# Shaping an antibody interface against YbaB

The binder covers a mixed surface of helix, strand and loop on the nucleoid-associated protein YbaB from Rhodococcus rhodnii, with a nonpolar patch alongside charged side chains. It is an antibody Fv, numbered sequentially along each chain.

Target sequence: MTTPQPAPGAPDIDAIVERVQNQVAVLDQALGDLQGVRGRASSPDGLVTAEVDGNGALVGLWIDDAVARHDAAHVAMLVTQTASRAAADASAHREQLMATFADDFADPPR

Starting design: VH: EVQLVESGGGLVQPGGSLRLSCAASGFTVSDDGVHWVRQAPGKGLEWVAVIFPQIDYTAYADSVKGRFTISADTSKNTAYLQMNSLRAEDTAVYYCARSDFGDSNLLDYWGQGTLVTVSS VL: DIQMTQSPSSLSASVGDRVTITCRASQDISRHLAWYQQKPGKAPKLLIYSASTLQSGVPSRFSGSGSGTDFTLTISSLQPEDFATYYCQQADTPPITFGQGTKVEIK

The predicted pose of the binder on its target:
């Protein structure tokens, strides 16, 4: 298959296709990276640790036995607050990725 | 507007005692955390103590454990640092700083500090 | 305790320079890192939390990056008001610990 020589002033189709392919690669990388987003946090006393995914869904929860000195309402509050803080950490991770994506999409690496 | 104002600093002899106050406004001390952080003259920042009244949690740096006590009076929206058995190495500017309960190790607002000098 | 090591301990720069300060944690702290600015005779001021999130009111010339153990504060174009000492602080595991500080001076 031979590539025809472009006429003067005609667009270079191969360069356009390459640029679009590079932009698709950047998008595909960003989607993959977003699937890997995680957030993690611990309670102030260290007795509860939570991990969430990029959607804020809980994917890990670790509770120290010492938490048993507290009643159930206190434990529920610690879990809720810790998970919420983990979600904020995941949001920070996502914001870092989105900033990199915006830069790379506008000026794809080669 | 979140503000913290420290008071109670001064000159004290070694072995003496001093109580620092941290008057808070713009947030509720009972719902959040208050830390004390100190800075010796010309030196860096050293964390000292924290209180989270909502969960009855306090913690101290090893350098001050057994000598310093952090407390809060929620009716006055004020935290305190009782400093006993003071030593020359406790000489520093003492800052209080707020932590939101959700970011318990983050110090988002600071007071202007109060100077404690421990000297013969 | 988690030890925080800042580099450099001081630097001299001109207005308009790009300035980079690094901070290393003795163990993985995820993104739980804060940066503070302290001017002489003043309290520290929070600049960046969660490694890269700017505190409200902080100019966009400040940016932070990193995760795990290695973190960077960057000032893209140094301004006269940026001459100060900068501290990193791990916010992952009590007790809270700070780096030794980096003094940024006018050249």
């Amino acid at each position: 298959m031979t590539t025809p020589q472009p006429a003067p002033g005609a667009p270079d189709i191969d360069a356009i296709v390459e640029r679009v392919q590079n932009q698709v690669a950047v998008l595909d990388q960003a989607l993959g990276d977003l699937q890997g987003v995680r957030g993690r946090a611990s309670s102030p006393d260290g007795l509860v640790t939570a991990e969430v995914d990029g959607n804020g869904a809980l994917v890990g929860l670790w509770i120290d036995d010492a938490v048993a000195r507290h009643d159930a309402a206190h434990v529920a509050m610690l879990v809720t607050q810790t998970a919420s803080r983990a979600a904020a950490d995941a949001s920070a991770h996502r914001e870092q990725l989105m900033a990199t994506f915006a830069d790379d999409f506008a000026d794809p690496p080669r | 507007e979140v503000q913290l104002v420290e008071s109670g600093g001064g000159l004290v002899q070694p072995g003496g005692s001093l109580r620092l106050s941290c008057a808070a406004s713009g947030f509720t001390v009972s719902d959040d955390g208050v830390h004390w952080v100190r800075q010796a003259p010309g030196k860096g920042l050293e964390w000292v103590a924290v209180i989270f009244p909502q969960i009855d949690y306090t913690a101290y740096a090893d350098s001050v454990k057994g000598r310093f006590t952090i407390s809060a009076d929620t009716s006055k929206n004020t935290a305190y640092l009782q400093m006993n058995s003071l030593r020359a190495e406790d000489t520093a500017v003492y800052y209080c700083a707020r932590s939101d309960f959700g970011d318990s190790n983050l110090l988002d607002y600071w007071g202007q500090g109060t100077l404690v000098t421990v000297s013969s | 305790d988690i030890q925080m090591t800042q580099s450099p301990s001081s630097l001299s720069a001109s207005v308009g320079d790009r300035v980079t300060i690094t901070c290393r944690a003795s163990q993985d702290i995820s993104r739980h890192l804060a940066w503070y600015q302290q001017k002489p005779g003043k309290a520290p001021k929070l600049l960046i939390y969660s490694a890269s999130t700017l505190q409200s009111g902080v100019p966009s010339r400040f940016s932070g990056s990193g995760s795990g153990t290695d973190f960077t504060l960057t000032i893209s174009s140094l301004q006269p008001e940026d001459f100060a000492t900068y501290y990193c602080q791990q916010a992952d595991t009590p007790p809270i610990t700070f780096g030794q500080g980096t003094k940024v001076e006018i050249k």

Every structure and outcome here comes from computation, and none has been measured.

At the start, heavy-chain residues surround target Pro44 in a loop and reach the helix carrying Met77 and Leu78. The light chain meets target Arg40 in a strand and Asp89 in a helix. Each variant is made from the best design so far, called the parent.

## Variant 1

What do light-chain Ser50→Asp, Ser52→Pro and Asp92→Glu do to the interaction?

Prediction: They loosen it, and the parent stays. In the parent, light-chain Ser50 grazes target Ala92, Ser52 hydrogen-bonds to target Gln96, and Asp92 forms a salt bridge with target Arg40. The variant has no reliable pose, but proline removes a hydroxyl and the longer glutamate may misplace the charge.

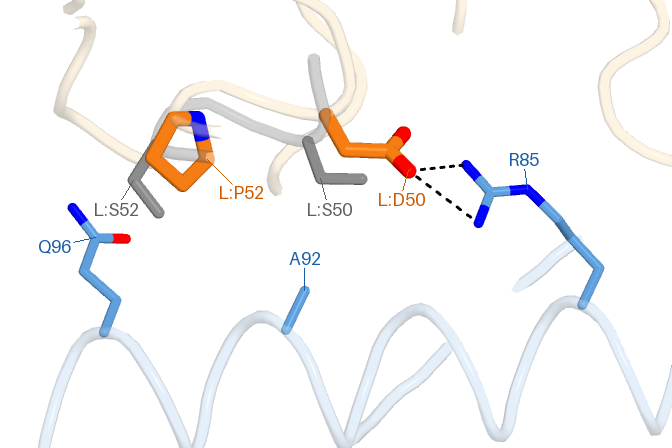
Light-chain Ser52→Pro and Ser50→Asp near target Ala92 and Gln96, with old side chains gray, new ones orange and target residues blue. Here and below, any dashes link polar atoms that lie close in one sampled model; a bond that most other predictions lack is treated as absent in the text.

## Variant 2

How do heavy-chain Phe101→Ile and light-chain Ser52→Thr and Asp92→Arg alter the interaction?

Prediction: It is greatly diminished. Heavy-chain Phe101 lies against target Pro44 and Gln81 in the parent. No dependable structure emerges, but losing that ring could hurt, as could facing target Arg40 with another positive charge.

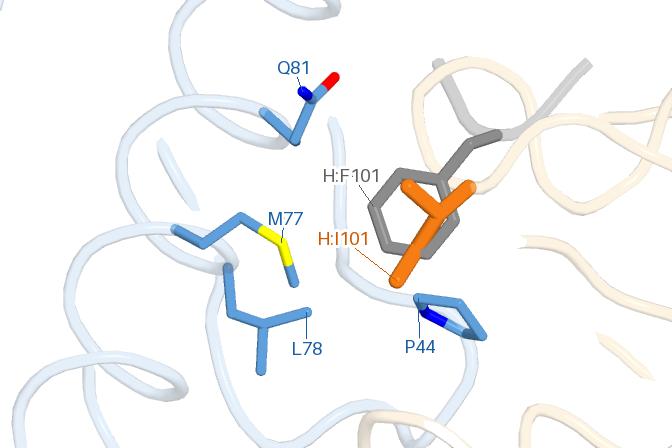
Heavy-chain Phe101→Ile beside target Pro44, Met77, Leu78 and Gln81.

## Variant 3

How does complex formation respond to heavy-chain Tyr57→Lys, Gly102→Arg and Ser104→Arg?

Prediction: It is strongly disfavored. The parent's Tyr57 and Ser104 touch target Pro44, and its Gly102 backbone hydrogen-bonds to target Arg85. The new arrangement is uncertain, though two bulky, positive residues in CDR-H3 may crowd and repel that arginine.

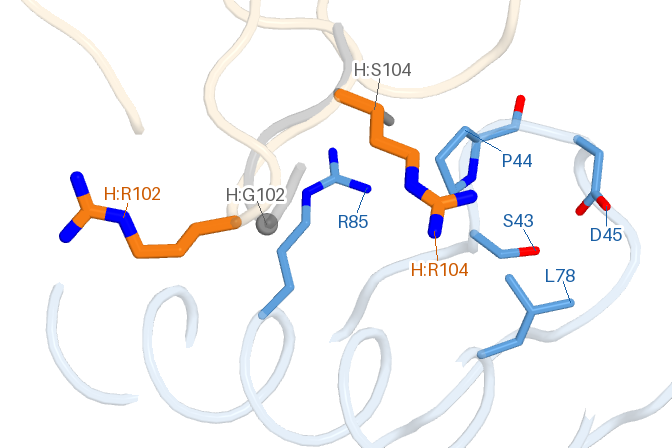
Heavy-chain Ser104→Arg and Gly102→Arg, overlaid on the parent's pose, near target Pro44 and Arg85.

## Variant 4

Would you expect heavy-chain Tyr57→Lys and Phe101→Leu, with light-chain Ser30→Trp, to strengthen, weaken or preserve binding?

Prediction: They weaken it greatly, by this estimate. Two aromatic neighbors of target Pro44 disappear, while tryptophan replaces a small residue skimming target Arg40 and Asp89. Lost packing and crowding are both plausible, with no trustworthy pose to decide between them.

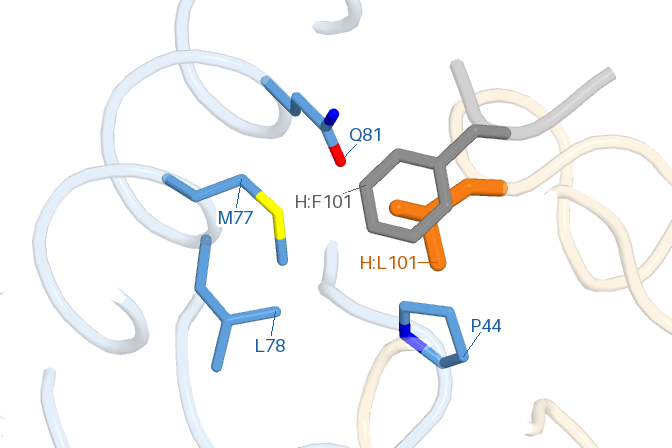
Heavy-chain Phe101→Leu among target Pro44, Met77 and Gln81.

## Variant 5

Do heavy-chain Ser104→Lys and light-chain Ile29→Tyr and Ser50→Pro make a poorer binder than the parent?

Prediction: Yes, a far poorer one. The original light-chain residues only brush target Arg40 and Ala92, while heavy-chain Ser104 rests on target Pro44. The new contacts are unresolved; lysine might repel target Arg85, or the other edits might distort their loops.

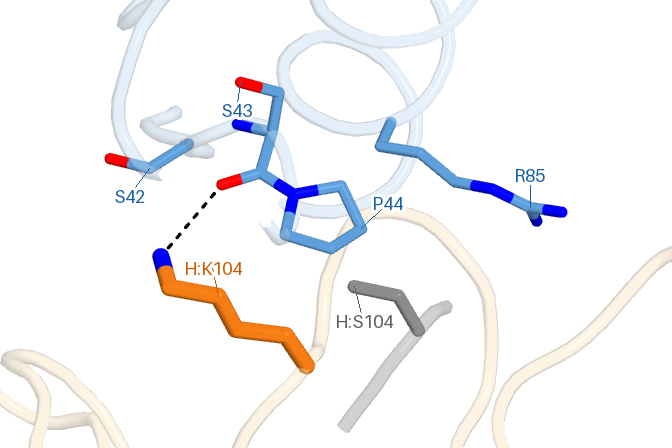
Heavy-chain Ser104→Lys near target Pro44 and Arg85.

## Variant 6

What happens to the interaction with heavy-chain Ser104→Val and light-chain Ser30→His and Arg31→Ser?

Prediction: It loosens sharply. The parent's light-chain Arg31 bonds to the backbone of target Arg38, pairs with target Asp89 and lies against target His93. Serine is probably too short to substitute, although the variant cannot be placed reliably and its other edits may contribute.

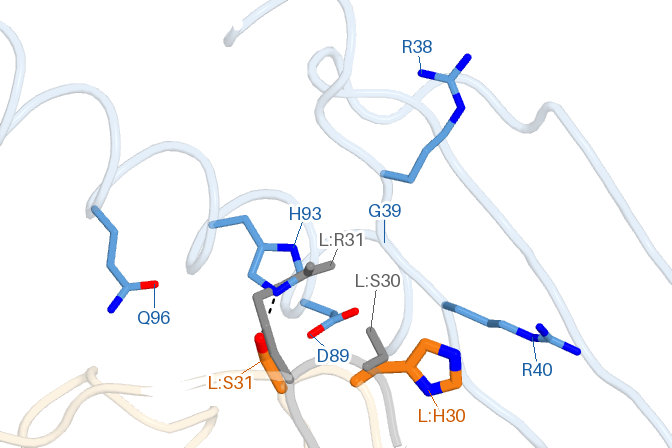
Light-chain Arg31→Ser and Ser30→His beside target Arg38, Asp89 and His93.

## Variant 7

How is the interaction altered by heavy-chain Phe101→Ser and Asp103→Glu with light-chain Arg31→Tyr?

Prediction: It is diminished. The edits remove a ring from beside target Pro44, lengthen the acid paired with target Arg85, and neutralize the partner of target Asp89. Without a credible pose, the cost cannot be apportioned.

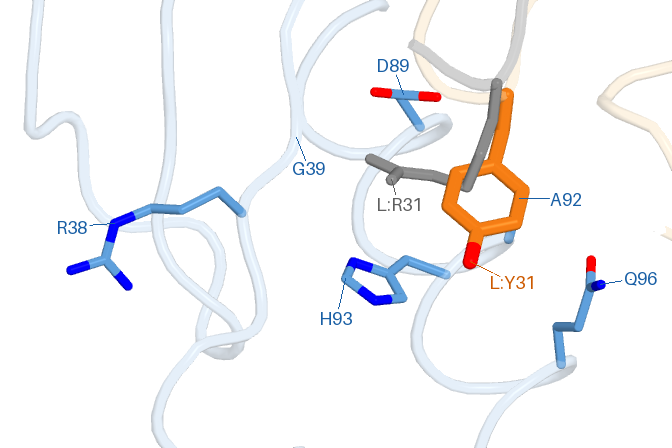
Light-chain Arg31→Tyr near target Arg38, Asp89 and His93.

## Variant 8

What do heavy-chain Phe52→Tyr and Asp103→Glu, with light-chain Ile29→Ser, mean for complex formation?

Prediction: It is strongly favored, and this variant becomes the parent. Heavy-chain Tyr52 keeps a ring against target Pro44, and light-chain residue 29 still grazes target Arg40. Heavy-chain Glu103 gives up the salt bridge to target Arg85 and merely brushes Ala88.

Elsewhere, heavy-chain Ser104 gains a hydrogen bond to target Arg85, and heavy-chain Phe101 adds contact with target Met77 and a backbone hydrogen bond to target Gln81. Light-chain Ser52 loses its bond to target Gln96. CDR-H3 may be seated better, but no single edit can take the credit.

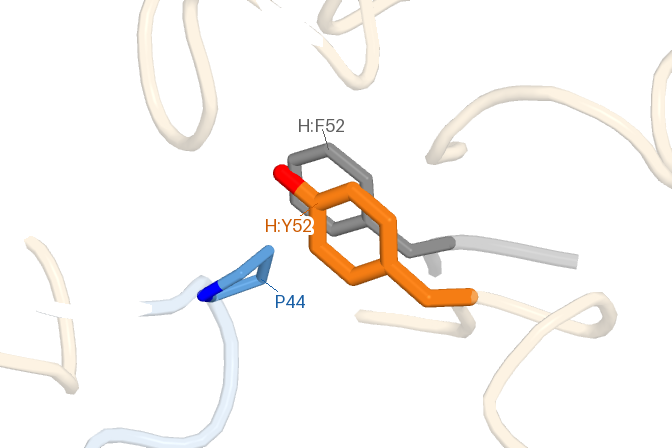
Heavy-chain Phe52→Tyr beside target Pro44.

## Variant 9

Is binding strengthened, weakened or preserved by heavy-chain Gln54→Val and Asn105→Thr with light-chain Ser30→Leu?

Prediction: It is much weakened, by this estimate. In the new parent, heavy-chain Gln54 meets target Met77, Asn105 skims target Pro44, and light-chain Ser30 hydrogen-bonds to target Asp89. The variant's geometry is unclear, but leucine cannot supply that bond and valine may lack reach.

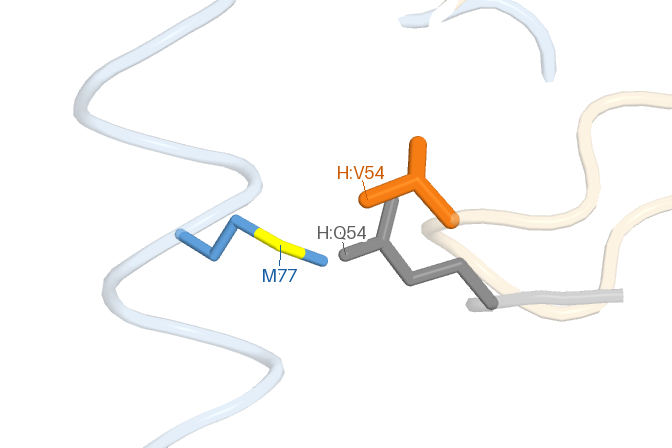
Heavy-chain Gln54→Val beside target Met77.

## Variant 10

Is the variant with heavy-chain Asn105→Gln and light-chain Ser29→Ile and Pro94→Thr a poorer binder than the parent?

Prediction: No, it is modelled as a better binder and becomes the parent. Light-chain Thr94 trades proline's contact with target Gly46 for a hydrogen bond to the backbone of target Pro44. The longer heavy-chain Gln105 turns a glancing touch on Pro44 into packing, while the restored light-chain Ile29 still only grazes target Arg40.

These gains may outweigh the losses: heavy-chain Phe101 drops its bond to target Gln81, and Ser104 its hold on target Pro44 and Arg85.

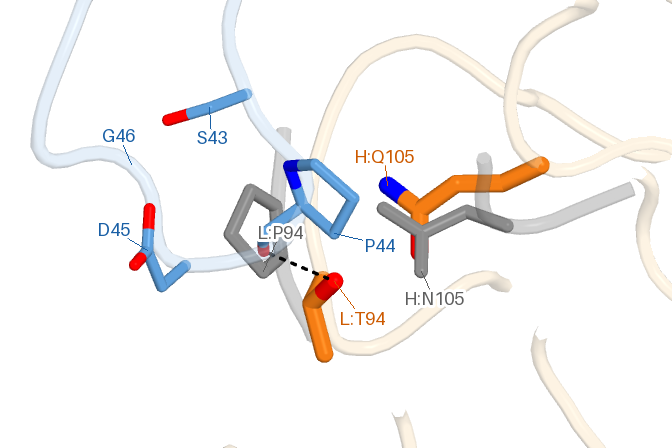
Light-chain Pro94→Thr and heavy-chain Asn105→Gln around target Pro44 and Gly46.

## Variant 11

What do light-chain Asp28→Gly, Asp92→Ser and Thr94→Ser do to the interaction?

Prediction: They loosen it greatly. Light-chain Gly28 loses a faint contact with target Arg40, Ser92 loses the salt bridge to it, and Ser94 no longer bonds to target Pro44. Light-chain Ser30 also releases target Asp89. These polar losses probably outweigh renewed contact between heavy-chain Ser104 and target Pro44.

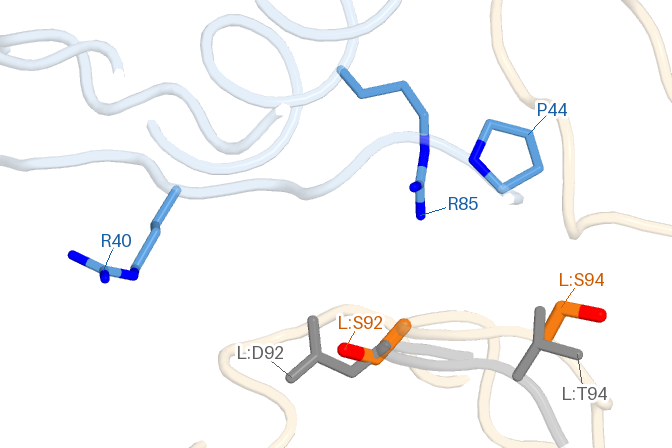
Light-chain Asp92→Ser and Thr94→Ser near target Arg40, Pro44 and Arg85.

## Variant 12

How do heavy-chain Thr28→Ser and Tyr57→Phe, with light-chain Ile96→Val, alter the interaction?

Prediction: They leave it essentially unaltered, so the parent stays. Phenylalanine covers target Pro44 and Asp45 as tyrosine does, suggesting that the hydroxyl is dispensable. The other two positions make no persistent contact before or after. A new salt bridge from heavy-chain Asp56 to target Arg69 brings no evident net gain.

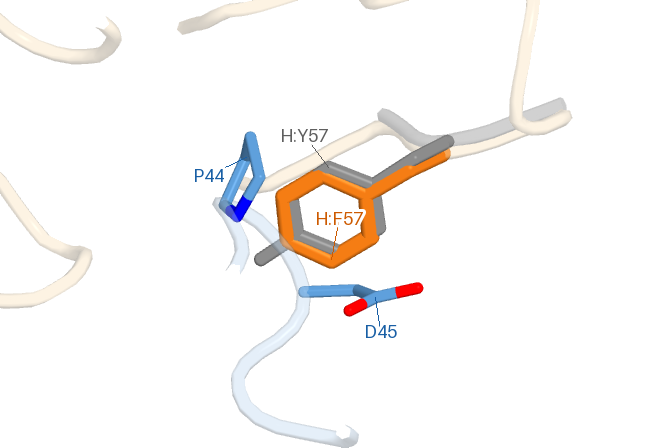
Heavy-chain Tyr57→Phe beside target Pro44 and Asp45.

## Variant 13

How does complex formation fare with heavy-chain Tyr57→Pro and Ser104→Arg and light-chain Ile29→Thr?

Prediction: It is strongly disfavored. The edited positions keep their target neighbors, but the binder shifts. Heavy-chain Gln54 leaves target Met77, and Ile55 leaves target Asp45 and His74. New light-chain bonds to target Arg40 and Gln96 apparently cannot compensate.

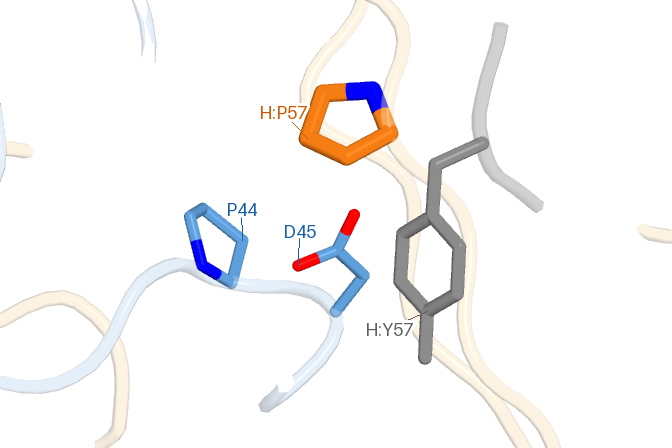
Heavy-chain Tyr57→Pro beside target Pro44 and Asp45.

## Variant 14

Would heavy-chain Tyr52→Trp and light-chain Arg31→Glu and Thr94→Ile strengthen, weaken or preserve binding?

Prediction: They weaken it severely, by this estimate. No firm pose is available, but glutamate could repel target Asp89, which the parent's arginine attracts. Beside target Pro44, isoleucine removes a hydrogen-bonding hydroxyl and tryptophan adds bulk.

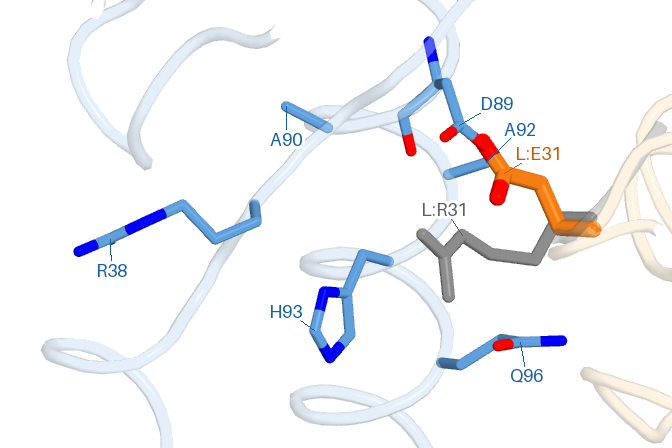
Light-chain Arg31→Glu, overlaid on the parent's pose, near target Arg38, Asp89 and His93.

## Variant 15

Do light-chain Asp28→Glu, Ser50→Asp and Asp92→Lys make a poorer binder than the parent?

Prediction: Yes, a much poorer one. The first two positions only skim target Arg40 and Ala92 in the parent. Reversing the charge that pairs with Arg40 is therefore the likelier cause, although the variant's placement is uncertain.

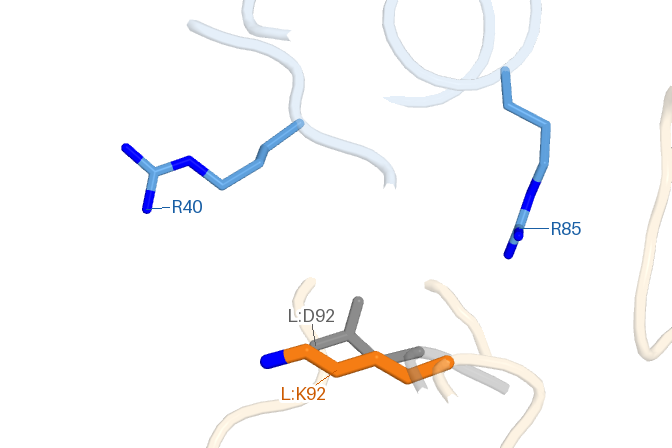
Light-chain Asp92→Lys near target Arg40 and Arg85.

## Variant 16

What happens to the interaction with heavy-chain Gln54→Val and light-chain Arg31→His and His32→Ala?

Prediction: It loosens greatly. The parent's light-chain Arg31 and His32 bond to the target backbone at Arg38 and Arg40, and both meet target Asp89. Shorter residues probably forfeit these links, and valine may miss target Met77, but no reliable structure confirms this.

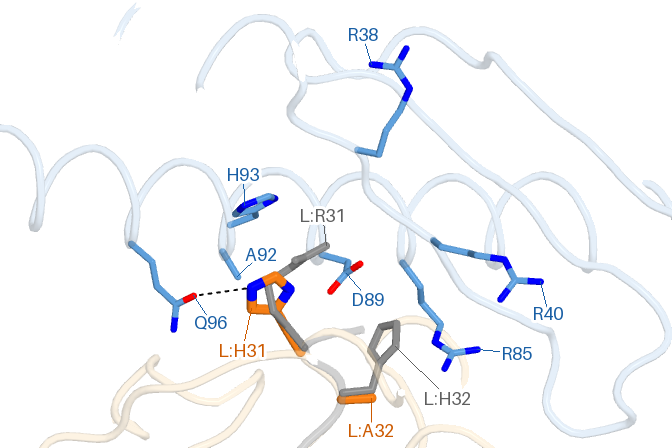
Light-chain Arg31→His and His32→Ala beside target Arg38, Arg40 and Asp89.

## Variant 17

How do heavy-chain Gln54→Trp and light-chain Ser30→Glu and Ser52→Asn alter the interaction?

Prediction: It is greatly diminished. Tryptophan reaches target Leu78 as well as Met77, and asparagine bonds to the backbone of target Ala92. However, light-chain Glu30 replaces a hydrogen bond to target Asp89 with a nearby like charge, and heavy-chain Ile55 loses target Pro44, Asp45 and His74. Repulsion and lost packing plausibly dominate.

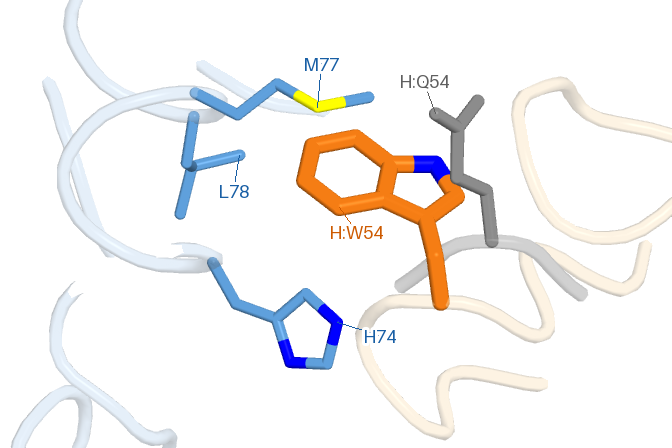
Heavy-chain Gln54→Trp near target His74, Met77 and Leu78.

## Variant 18

What do light-chain Ser30→Gly, Arg31→Leu and Asp92→Glu mean for complex formation?

Prediction: It is strongly disfavored. Leucine retains arginine's contact with target Ala92, His93 and Gln96, but loses its bonds to target Arg38 and Asp89. Glycine releases target Asp89, glutamate fails to hold target Arg40, and light-chain Thr94 loses its bond to target Pro44. Nonpolar contact alone seems insufficient here.

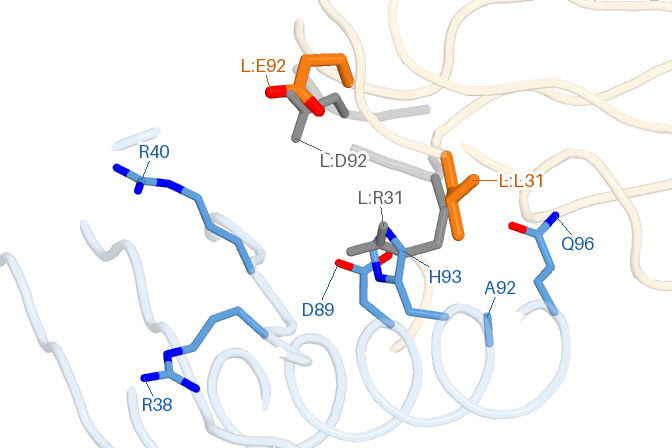
Light-chain Arg31→Leu and Asp92→Glu near target Arg38, Arg40 and Asp89.

## What this target asks of a binder

The best design is variant 10, predicted to bind far better than the start. It carries heavy-chain Phe52→Tyr, Asp103→Glu and Asn105→Gln, plus light-chain Pro94→Thr.

Final design: VH: EVQLVESGGGLVQPGGSLRLSCAASGFTVSDDGVHWVRQAPGKGLEWVAVIYPQIDYTAYADSVKGRFTISADTSKNTAYLQMNSLRAEDTAVYYCARSDFGESQLLDYWGQGTLVTVSS VL: DIQMTQSPSSLSASVGDRVTITCRASQDISRHLAWYQQKPGKAPKLLIYSASTLQSGVPSRFSGSGSGTDFTLTISSLQPEDFATYYCQQADTTPITFGQGTKVEIK

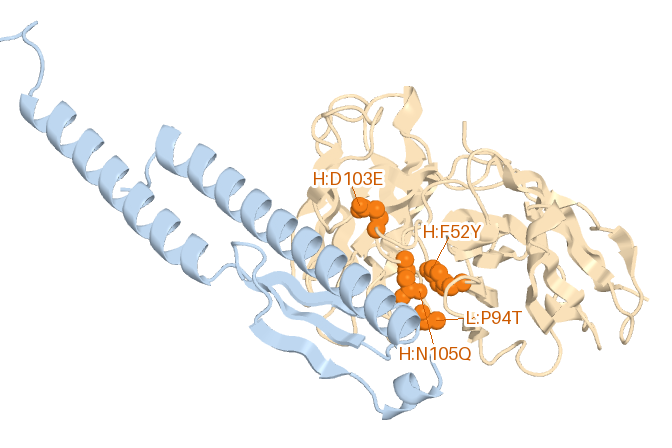
The final complex, with the target pale blue, the binder pale orange and side chains that differ from the start as orange spheres.

The predictions favor enclosing target Pro44 with aromatic rings at heavy-chain 52, 57 and 101, supported by heavy-chain Gln105 and a hydrogen bond from light-chain Thr94. Either tyrosine or phenylalanine appears to suit position 57. Heavy-chain Gln54 and the nonpolar Ile55 extend this cover to the helix around target Met77.

On the charged side, they favor precise polar partners in the light chain: Ser30 and Arg31 for target Asp89, His32 and the short acid Asp92 for target Arg40, and the Ala91 backbone for target Arg85. The starting salt bridge from heavy-chain 103 appears dispensable.

Variants fare worse when they replace light-chain Arg31 or Asp92, put bulk or negative charge at light-chain 30, remove the rings around target Pro44, or add positive charge to CDR-H3. Because every edit comes with others, these preferences are inferences from combinations.